A minibinder against a Cupriavidus surface antigen domain

The surface this binder covers centres on an exposed β-strand of a surface antigen domain-containing protein from Cupriavidus. Arginines, lysine and tryptophans line the strand and its neighbours, with loops on either side. The binder has 63 residues. All structures and binding effects here are computed rather than measured, and they may be mistaken.

Target: MRQIRSRHARVALLVLVMATAPAHAYFDYFLNGTVIGTLRKDEVPQYIHLYKDALANVPDGGTVPVQFPAVDRRPAITGTLTLERSRMEQGHKCRRVRSDLAQAGRKERWAGWFCQTPDGDWKRQTAKR

Starting binder: EEITEETAKEFLKAKFKQPYPVAPSFISKNANIYVEQDDDGIIYLYIEKDGKTYAFKFNEKDL

Here is the predicted structure of the unmutated complex.
């Protein structure tokens, strides 16, 4: 429960600070609502590197494994990244990638398009086209 | 907490904009969650929980 948070989501904070900070603890609890949200701080960059390396190097139809072992009270995360299709968008290569994850009997999928930036990085394609 | 179009939308907005969900978590750890963007940018969310399947469709511009 609670107390104490800075009142917080809104620009128009009626005041200031008398503020509390409990929102951070509450939001951290909600991060465990998805499989990806249970990645540890040191595992996040590993997953991002795996994801970006797959986007850059794995051919269409290819898959790579995802494995993060159980640690403390966080169950193991297993699954795959699949590079499904590629297309060109106004001179930029874009690829559809699908992650299929499993943890402790639950399943989670994220599939979408990422486009390569001029510096060779990858960003999620937005609907501004 | 109820799975509705409005709470599903808030879930996706939190996941697409920030590393922490800012919307209430209404999807328990015993649910299966599938989020897919199609070729035209439409986002589909499917949730399987307690033997039921929920399906929602959003334009990414609205998230």
């Amino acid at each position: 429960m609670r107390q104490i948070r800075s009142r917080h989501a809104r620009v128009a904070l009626l005041v200031l600070v008398m503020a509390t900070a409990p929102a951070h603890a509450y939001f951290d609890y909600f991060l465990n609502g998805t499989v990806i949200g249970t990645l540890r701080k040191d595992e996040v960059p590993q997953y991002i590197h795996l994801y970006k390396d797959a986007l850059a190097n794995v051919p269409d139809g290819g898959t790579v494994p995802v494995q993060f072992p159980a640690v403390d009270r966080r169950p193991a995360i297993t699954g795959t990244l699949t590079l499904e299709r590629s297309r060109m968008e106004q001179g930029h290569k874009c690829r559809r990638v699908r992650s299929d994850l499993a943890q402790a009997g639950r399943k989670e999928r994220w599939a979408g398009w990422f486009c390569q930036t001029p510096d060779g990085d990858w960003k999620r394609q937005t609907a501004k086209r | 907490e109820e799975i509705t179009e409005e709470t599903a939308k808030e879930f996706l907005k939190a996941k697409f904009k920030q590393p922490y969900p800012v919307a209430p978590s209404f999807i328990s750890k015993n649910a299966n969650i599938y989020v897919e963007q199609d070729d035209d940018g439409i986002i589909y969310l499917y949730i399987e929980k307690d033997g039921k399947t929920y399906a929602f469709k959003f334009n990414e511009k609205d998230l």

The binder's first strand pairs with target residues Lys107 to Ala111, while its first helix lies against the target's Thr34 and Trp110. Each mutant is compared with the parent sequence, meaning the best design so far.

With E36I, the predicted hold on the target loosens sharply. The binder's Glu36, on the pairing strand, packs against the target's Arg109 and Ala111 and forms a salt bridge with Arg109. Isoleucine cannot supply that charge, which probably explains why no reliable complex emerges.

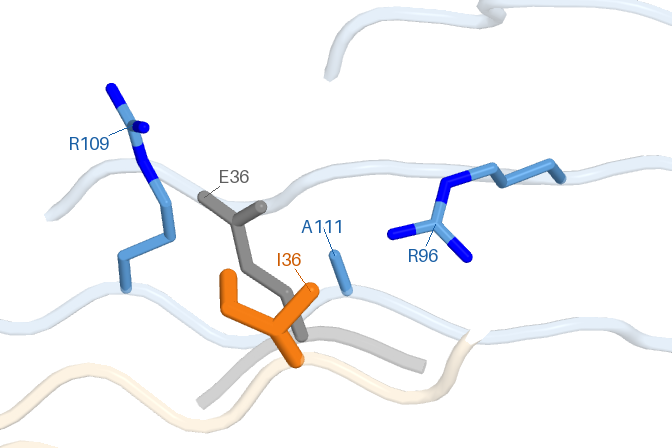
E36I beside target Arg96, Arg109 and Ala111, with the old side chain gray, the new one orange and target residues blue. Each close-up shows one of several predicted models, with close polar atoms joined by dashes; a bond that most other predictions lack is treated as absent in the text.

For K15A, the result is a gain in predicted binding. This helix position touches the target's Trp110 as either residue, and the binder's Gln37 adds a hydrogen bond to the backbone of target Gln125. A methyl group may fit the indole more comfortably than a long, charged chain. K15A joins the parent sequence.

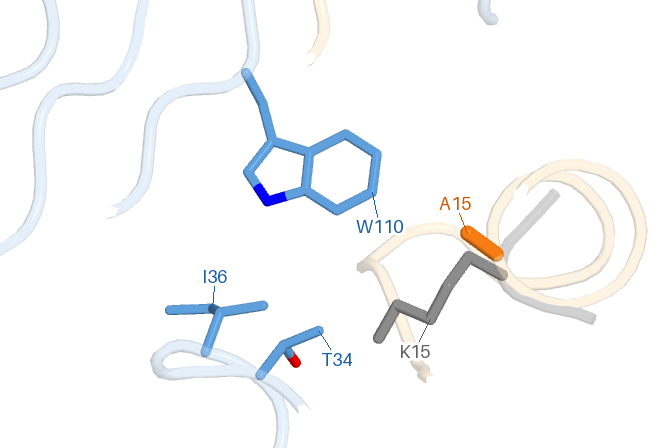
K15A with target Thr34, Ile36 and Trp110.

If the binder takes E36P and Q37R, its complex is expected to form far less readily. No dependable pose remains. Proline removes the salt bridge and suits a strand poorly, while arginine replaces a glutamine that hydrogen-bonds to the backbone of target Trp113 and Gln125, bringing positive charge near target Arg96. Either could be responsible.

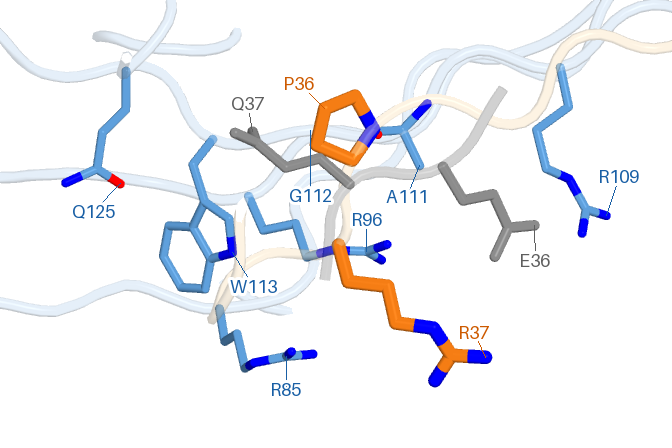
E36P and Q37R laid onto the parent pose, near target Arg96, Arg109, Ala111 and Trp113.

With N32D and I33E in place, the modelled target is engaged much worse than by the parent sequence. The binder's Asn32 hydrogen-bonds to the backbone of target Lys107, and its Ile33 pairs with Lys107 and Arg109. The mutant has no convincing placement, so adding acids near a basic surface is apparently not enough.

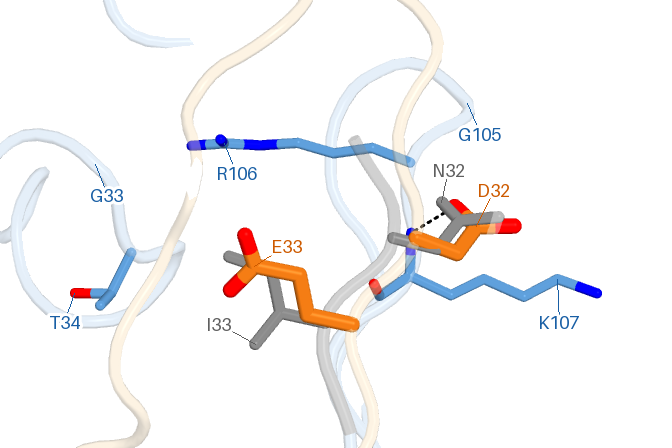
N32D and I33E near target Thr34, Arg106 and Lys107.

With A23W and V35W, the computed grip weakens greatly. The binder's loop residue Ala23 only grazes target Thr34, but its Val35 pairs with the target strand and rests on Trp110. The tryptophans may be too bulky, as the binder finds no credible pose.

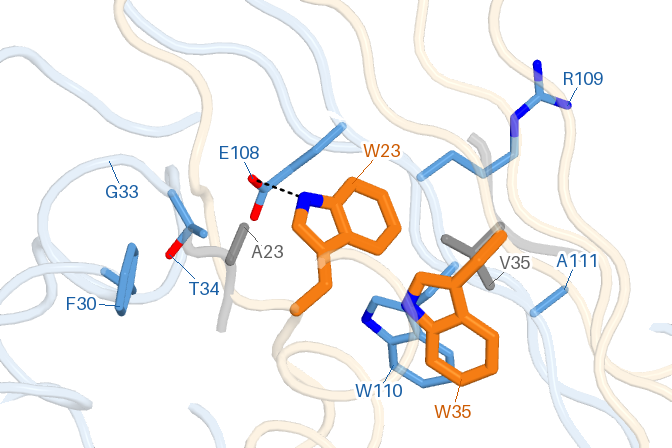
A23W and V35W near target Thr34, Arg109, Trp110 and Ala111.

Predicted binding for K13R comes out about level with the parent sequence. Neither residue at this helix position contacts the target consistently, and the charge is conserved. Lys13 stays.

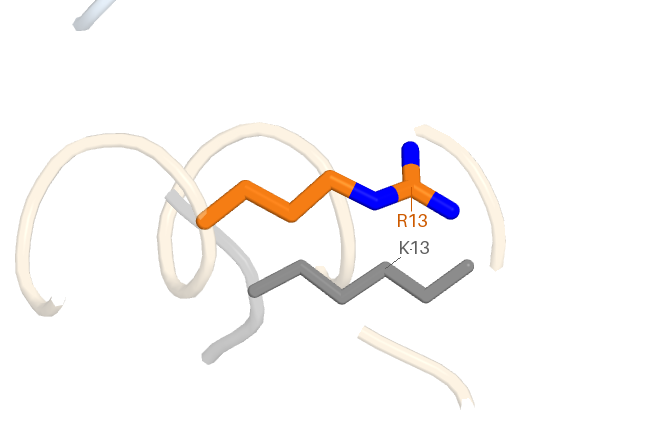
K13R, with no target residue near enough to draw.

Given V35A, the complex is predicted to form much less readily. Alanine keeps the backbone bonds to target Arg109 and Ala111 and still touches Trp110, but the pose shifts and the binder's Pro21 leaves that ring. New helix contacts with target Phe27 and Phe30 do not compensate. Valine's branched side chain probably both stabilizes the strand and fills the space beside Trp110.

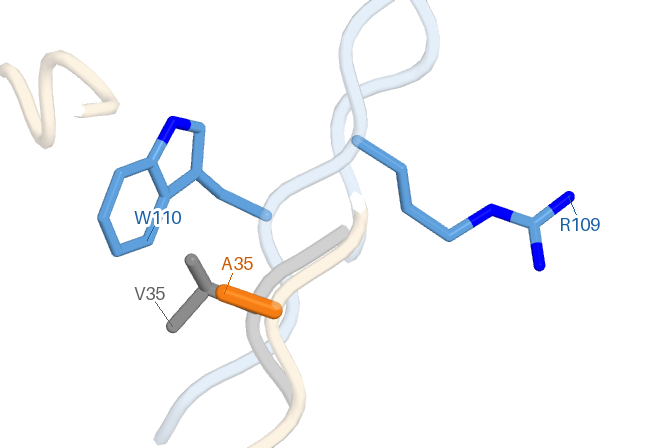
V35A with target Arg109 and Trp110.

With F11N and A23P, the binder engages the target worse in the prediction. Its helix residue Phe11 packs on target Thr34 and Trp110, whereas asparagine makes no lasting contact. Pro23 reaches Trp110 in a shifted pose, but the binder's Ala15 loses it. The missing aromatic ring is a plausible cause, though not an isolated one.

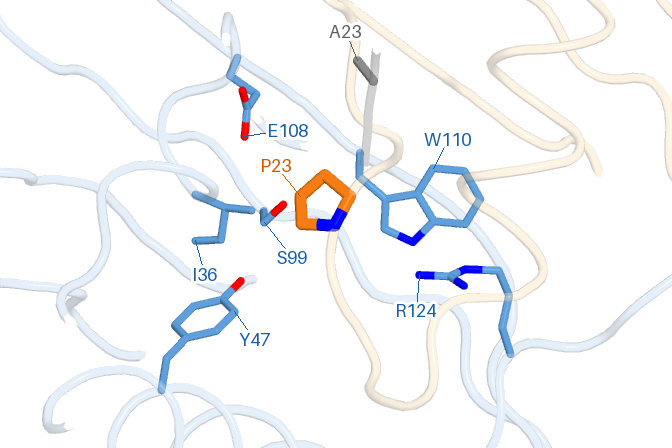
A23P near target Glu108 and Trp110, with the old binder laid onto the new pose.

With F11M and D39S, the predicted hold slackens severely, leaving no trustworthy pose. Besides the Phe11 ring, the binder gives up the carboxylate of loop residue Asp39, which forms a salt bridge with target Arg85 and a hydrogen bond with Trp113. The two effects cannot be separated.

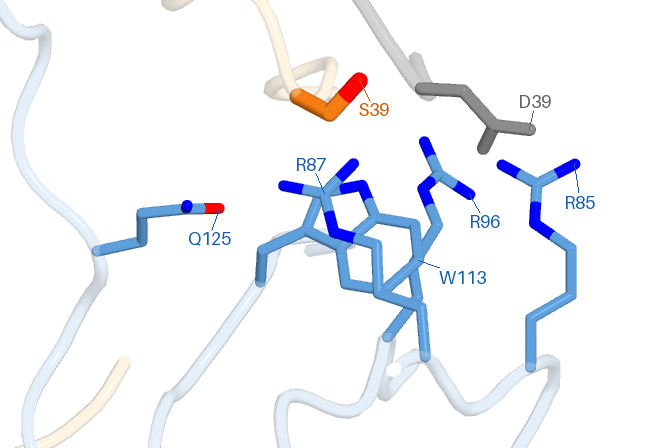
D39S with target Arg85, Arg87 and Trp113.

For A23I, the result is a loss in computed binding. Isoleucine packs on target Trp110 and its backbone hydrogen-bonds to Thr34, but the binder moves, and its Phe11 and Ala15 both come off Trp110. The larger loop residue seems to compete with the helix for that ring.

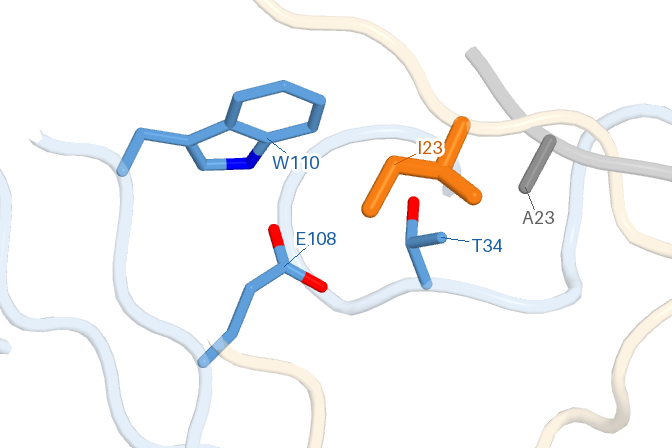
A23I near target Thr34, Glu108 and Trp110, with the old binder laid onto the new pose.

If the binder undergoes A15S, the modelled complex forms less readily. Serine still touches target Trp110, so the contacts offer no explanation. A hydroxyl may be unwelcome against the ring, and serine favors a helix less than alanine does.

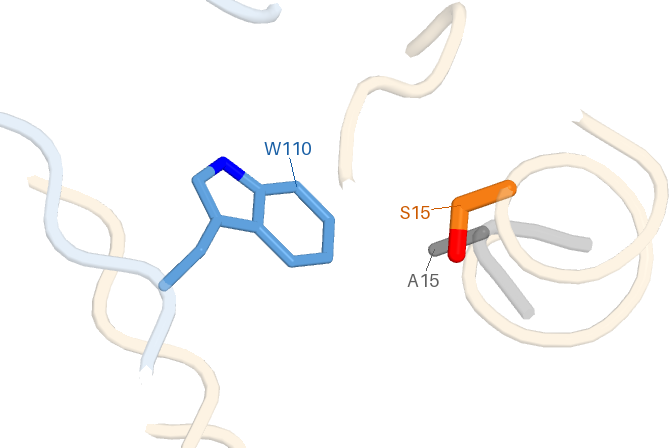
A15S against target Trp110.

With I33E and E60Y in place, predicted engagement is far worse. The binder's Glu33 keeps the strand pairing, while Tyr60, near its C-terminus, stays on target Thr126 but lacks the glutamate's hydrogen bond to the Ala127 backbone. The pose shifts, pulling the binder's Phe11 and Ala15 off Trp110. Both mutants carrying I33E fare badly, though neither tests it alone.

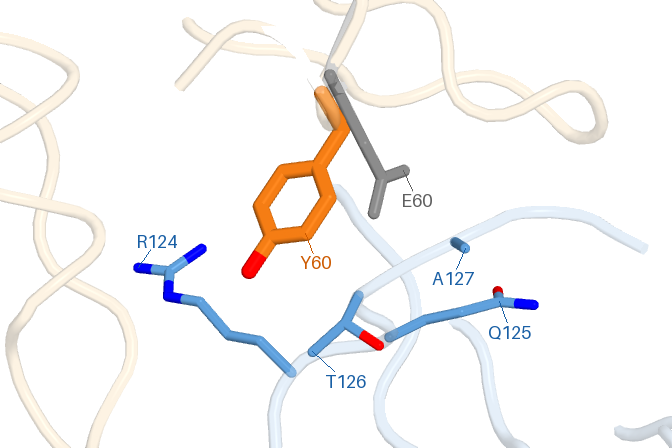
E60Y with target Arg124, Gln125, Thr126 and Ala127.

With A15M, the expected hold loosens. Methionine also packs on target Trp110, but the binder changes position. Taken with lysine and serine, this suggests that the site prefers a side chain both small and nonpolar.

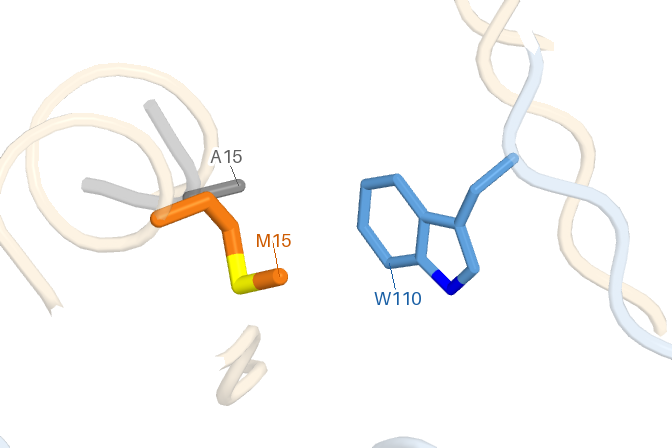
A15M against target Trp110.

For Y20F and A23F, modelled binding falls below that of the parent sequence. The binder's loop residue Tyr20 has no persistent contact, whereas Phe20 packs on target Tyr51, Lys52, Phe114 and Trp122, and Phe23 reaches Trp110. These added contacts do not account for the loss.

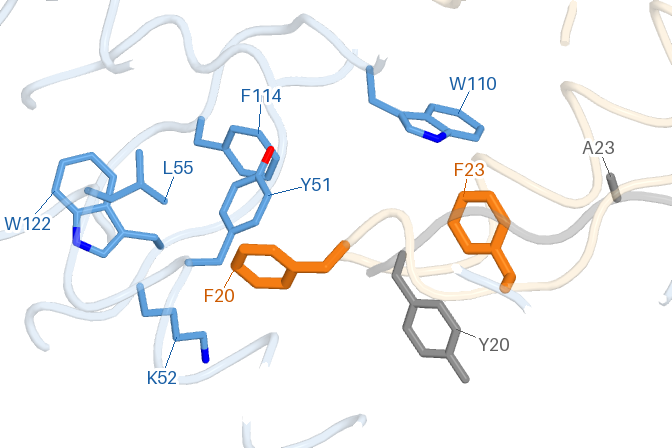
Y20F and A23F near target Tyr51, Trp110, Phe114 and Trp122, with the old binder laid onto the new pose.

With D39Q and E60N, the complex should form less readily, by prediction. The binder's Gln39 hydrogen-bonds to target Arg87 and packs on Trp113 but lacks the Arg85 salt bridge, while its Asn60 bonds to the backbone of Thr126 instead of Ala127. The pose shifts. Removing two acids from a basic interface may contribute.

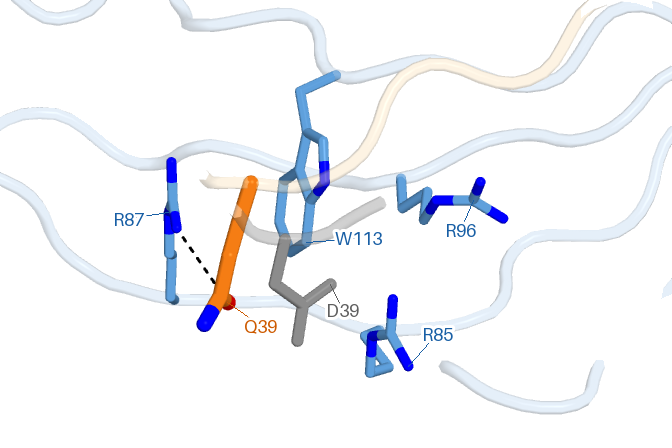
D39Q with target Arg85, Arg87, Arg96 and Trp113.

With F11Y and E60Q in place, the target is engaged worse in the model. The binder's Tyr11 only brushes target Phe30, abandoning Thr34 and Trp110, and its Gln60 bonds to the Gln125 backbone in a shifted pose. The added hydroxyl, the lost charge or both could be the cause.

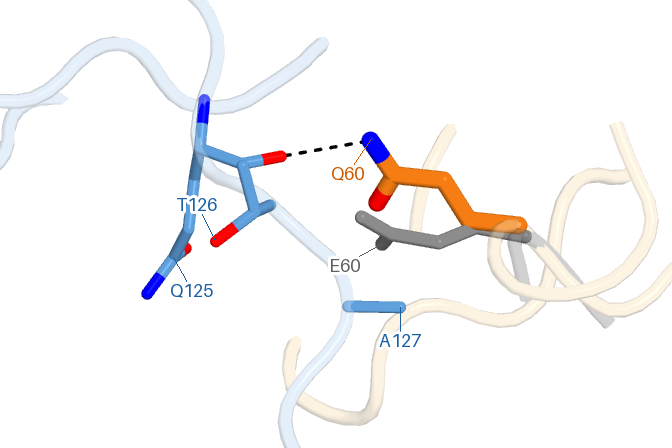
E60Q with target Gln125, Thr126 and Ala127.

With P19K and N30G, the predicted hold tightens. Both lie in binder loops: position 19 stays clear of steady contact, and Gly30 gains only a glancing touch on target Arg106. Contacts explain little here, though greater backbone freedom might let the binder settle better. Both mutations enter the parent sequence.

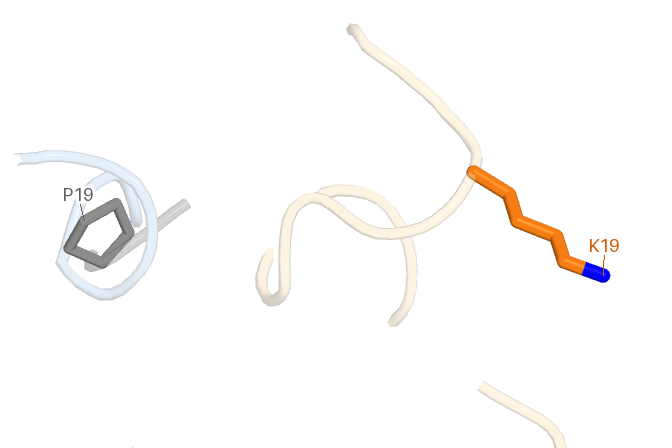
P19K, with the old binder laid onto the new pose and no target residue near enough to draw.

For Q18G and D39Y, the result is a gain in predicted binding. The binder's loop position 18 trades a faint contact with target Arg124 for one with Ala25. Its Tyr39 gives up the Arg85 salt bridge but packs on target Arg87, Trp113 and Gln125 and hydrogen-bonds to Glu89. The pose shifts, and the binder's Gln37 now bonds to target Arg124. A ring with a polar tip plausibly suits this patch, although the glycine may share the credit. Both are kept.

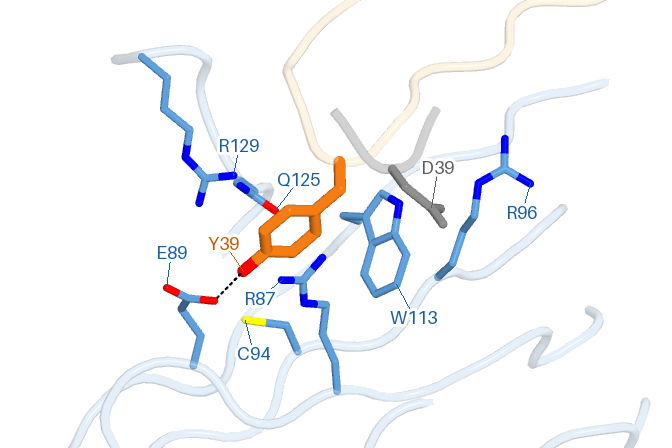
D39Y with target Arg87, Glu89, Trp113 and Gln125.

The best design therefore carries K15A, Q18G, P19K, N30G and D39Y. It is predicted to bind far better than the starting binder, with a confidently modelled interface.

Final binder: EEITEETAKEFLKAAFKGKYPVAPSFISKGANIYVEQDYDGIIYLYIEKDGKTYAFKFNEKDL

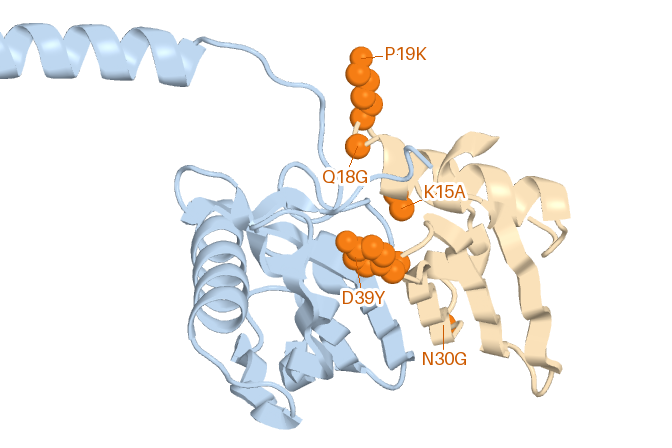
The final complex, with the target pale blue, the binder pale orange and side chains that differ from the start as orange spheres.

The predictions favor a binder whose residues 32 to 37 run along the target's Lys107 to Ala111, with valine at 35 beside Trp110 and an acid at 36 facing Arg109. On the binder's helix, they favor a small nonpolar residue at 15 and, less certainly, phenylalanine at 11, both against Trp110. Evidence from paired mutations supports keeping the binder's Asn32, Ile33, Gln37 and Glu60, the last forming a salt bridge with target Arg124. It also supports tyrosine at 39 against target Arg87 and Trp113, together with loop glycines at 18 and 30. They disfavor shrinking Val35, removing the charge at 36, placing a long or polar residue at 15, and enlarging Ala23, whose new contacts can come at the expense of the helix's seat on Trp110.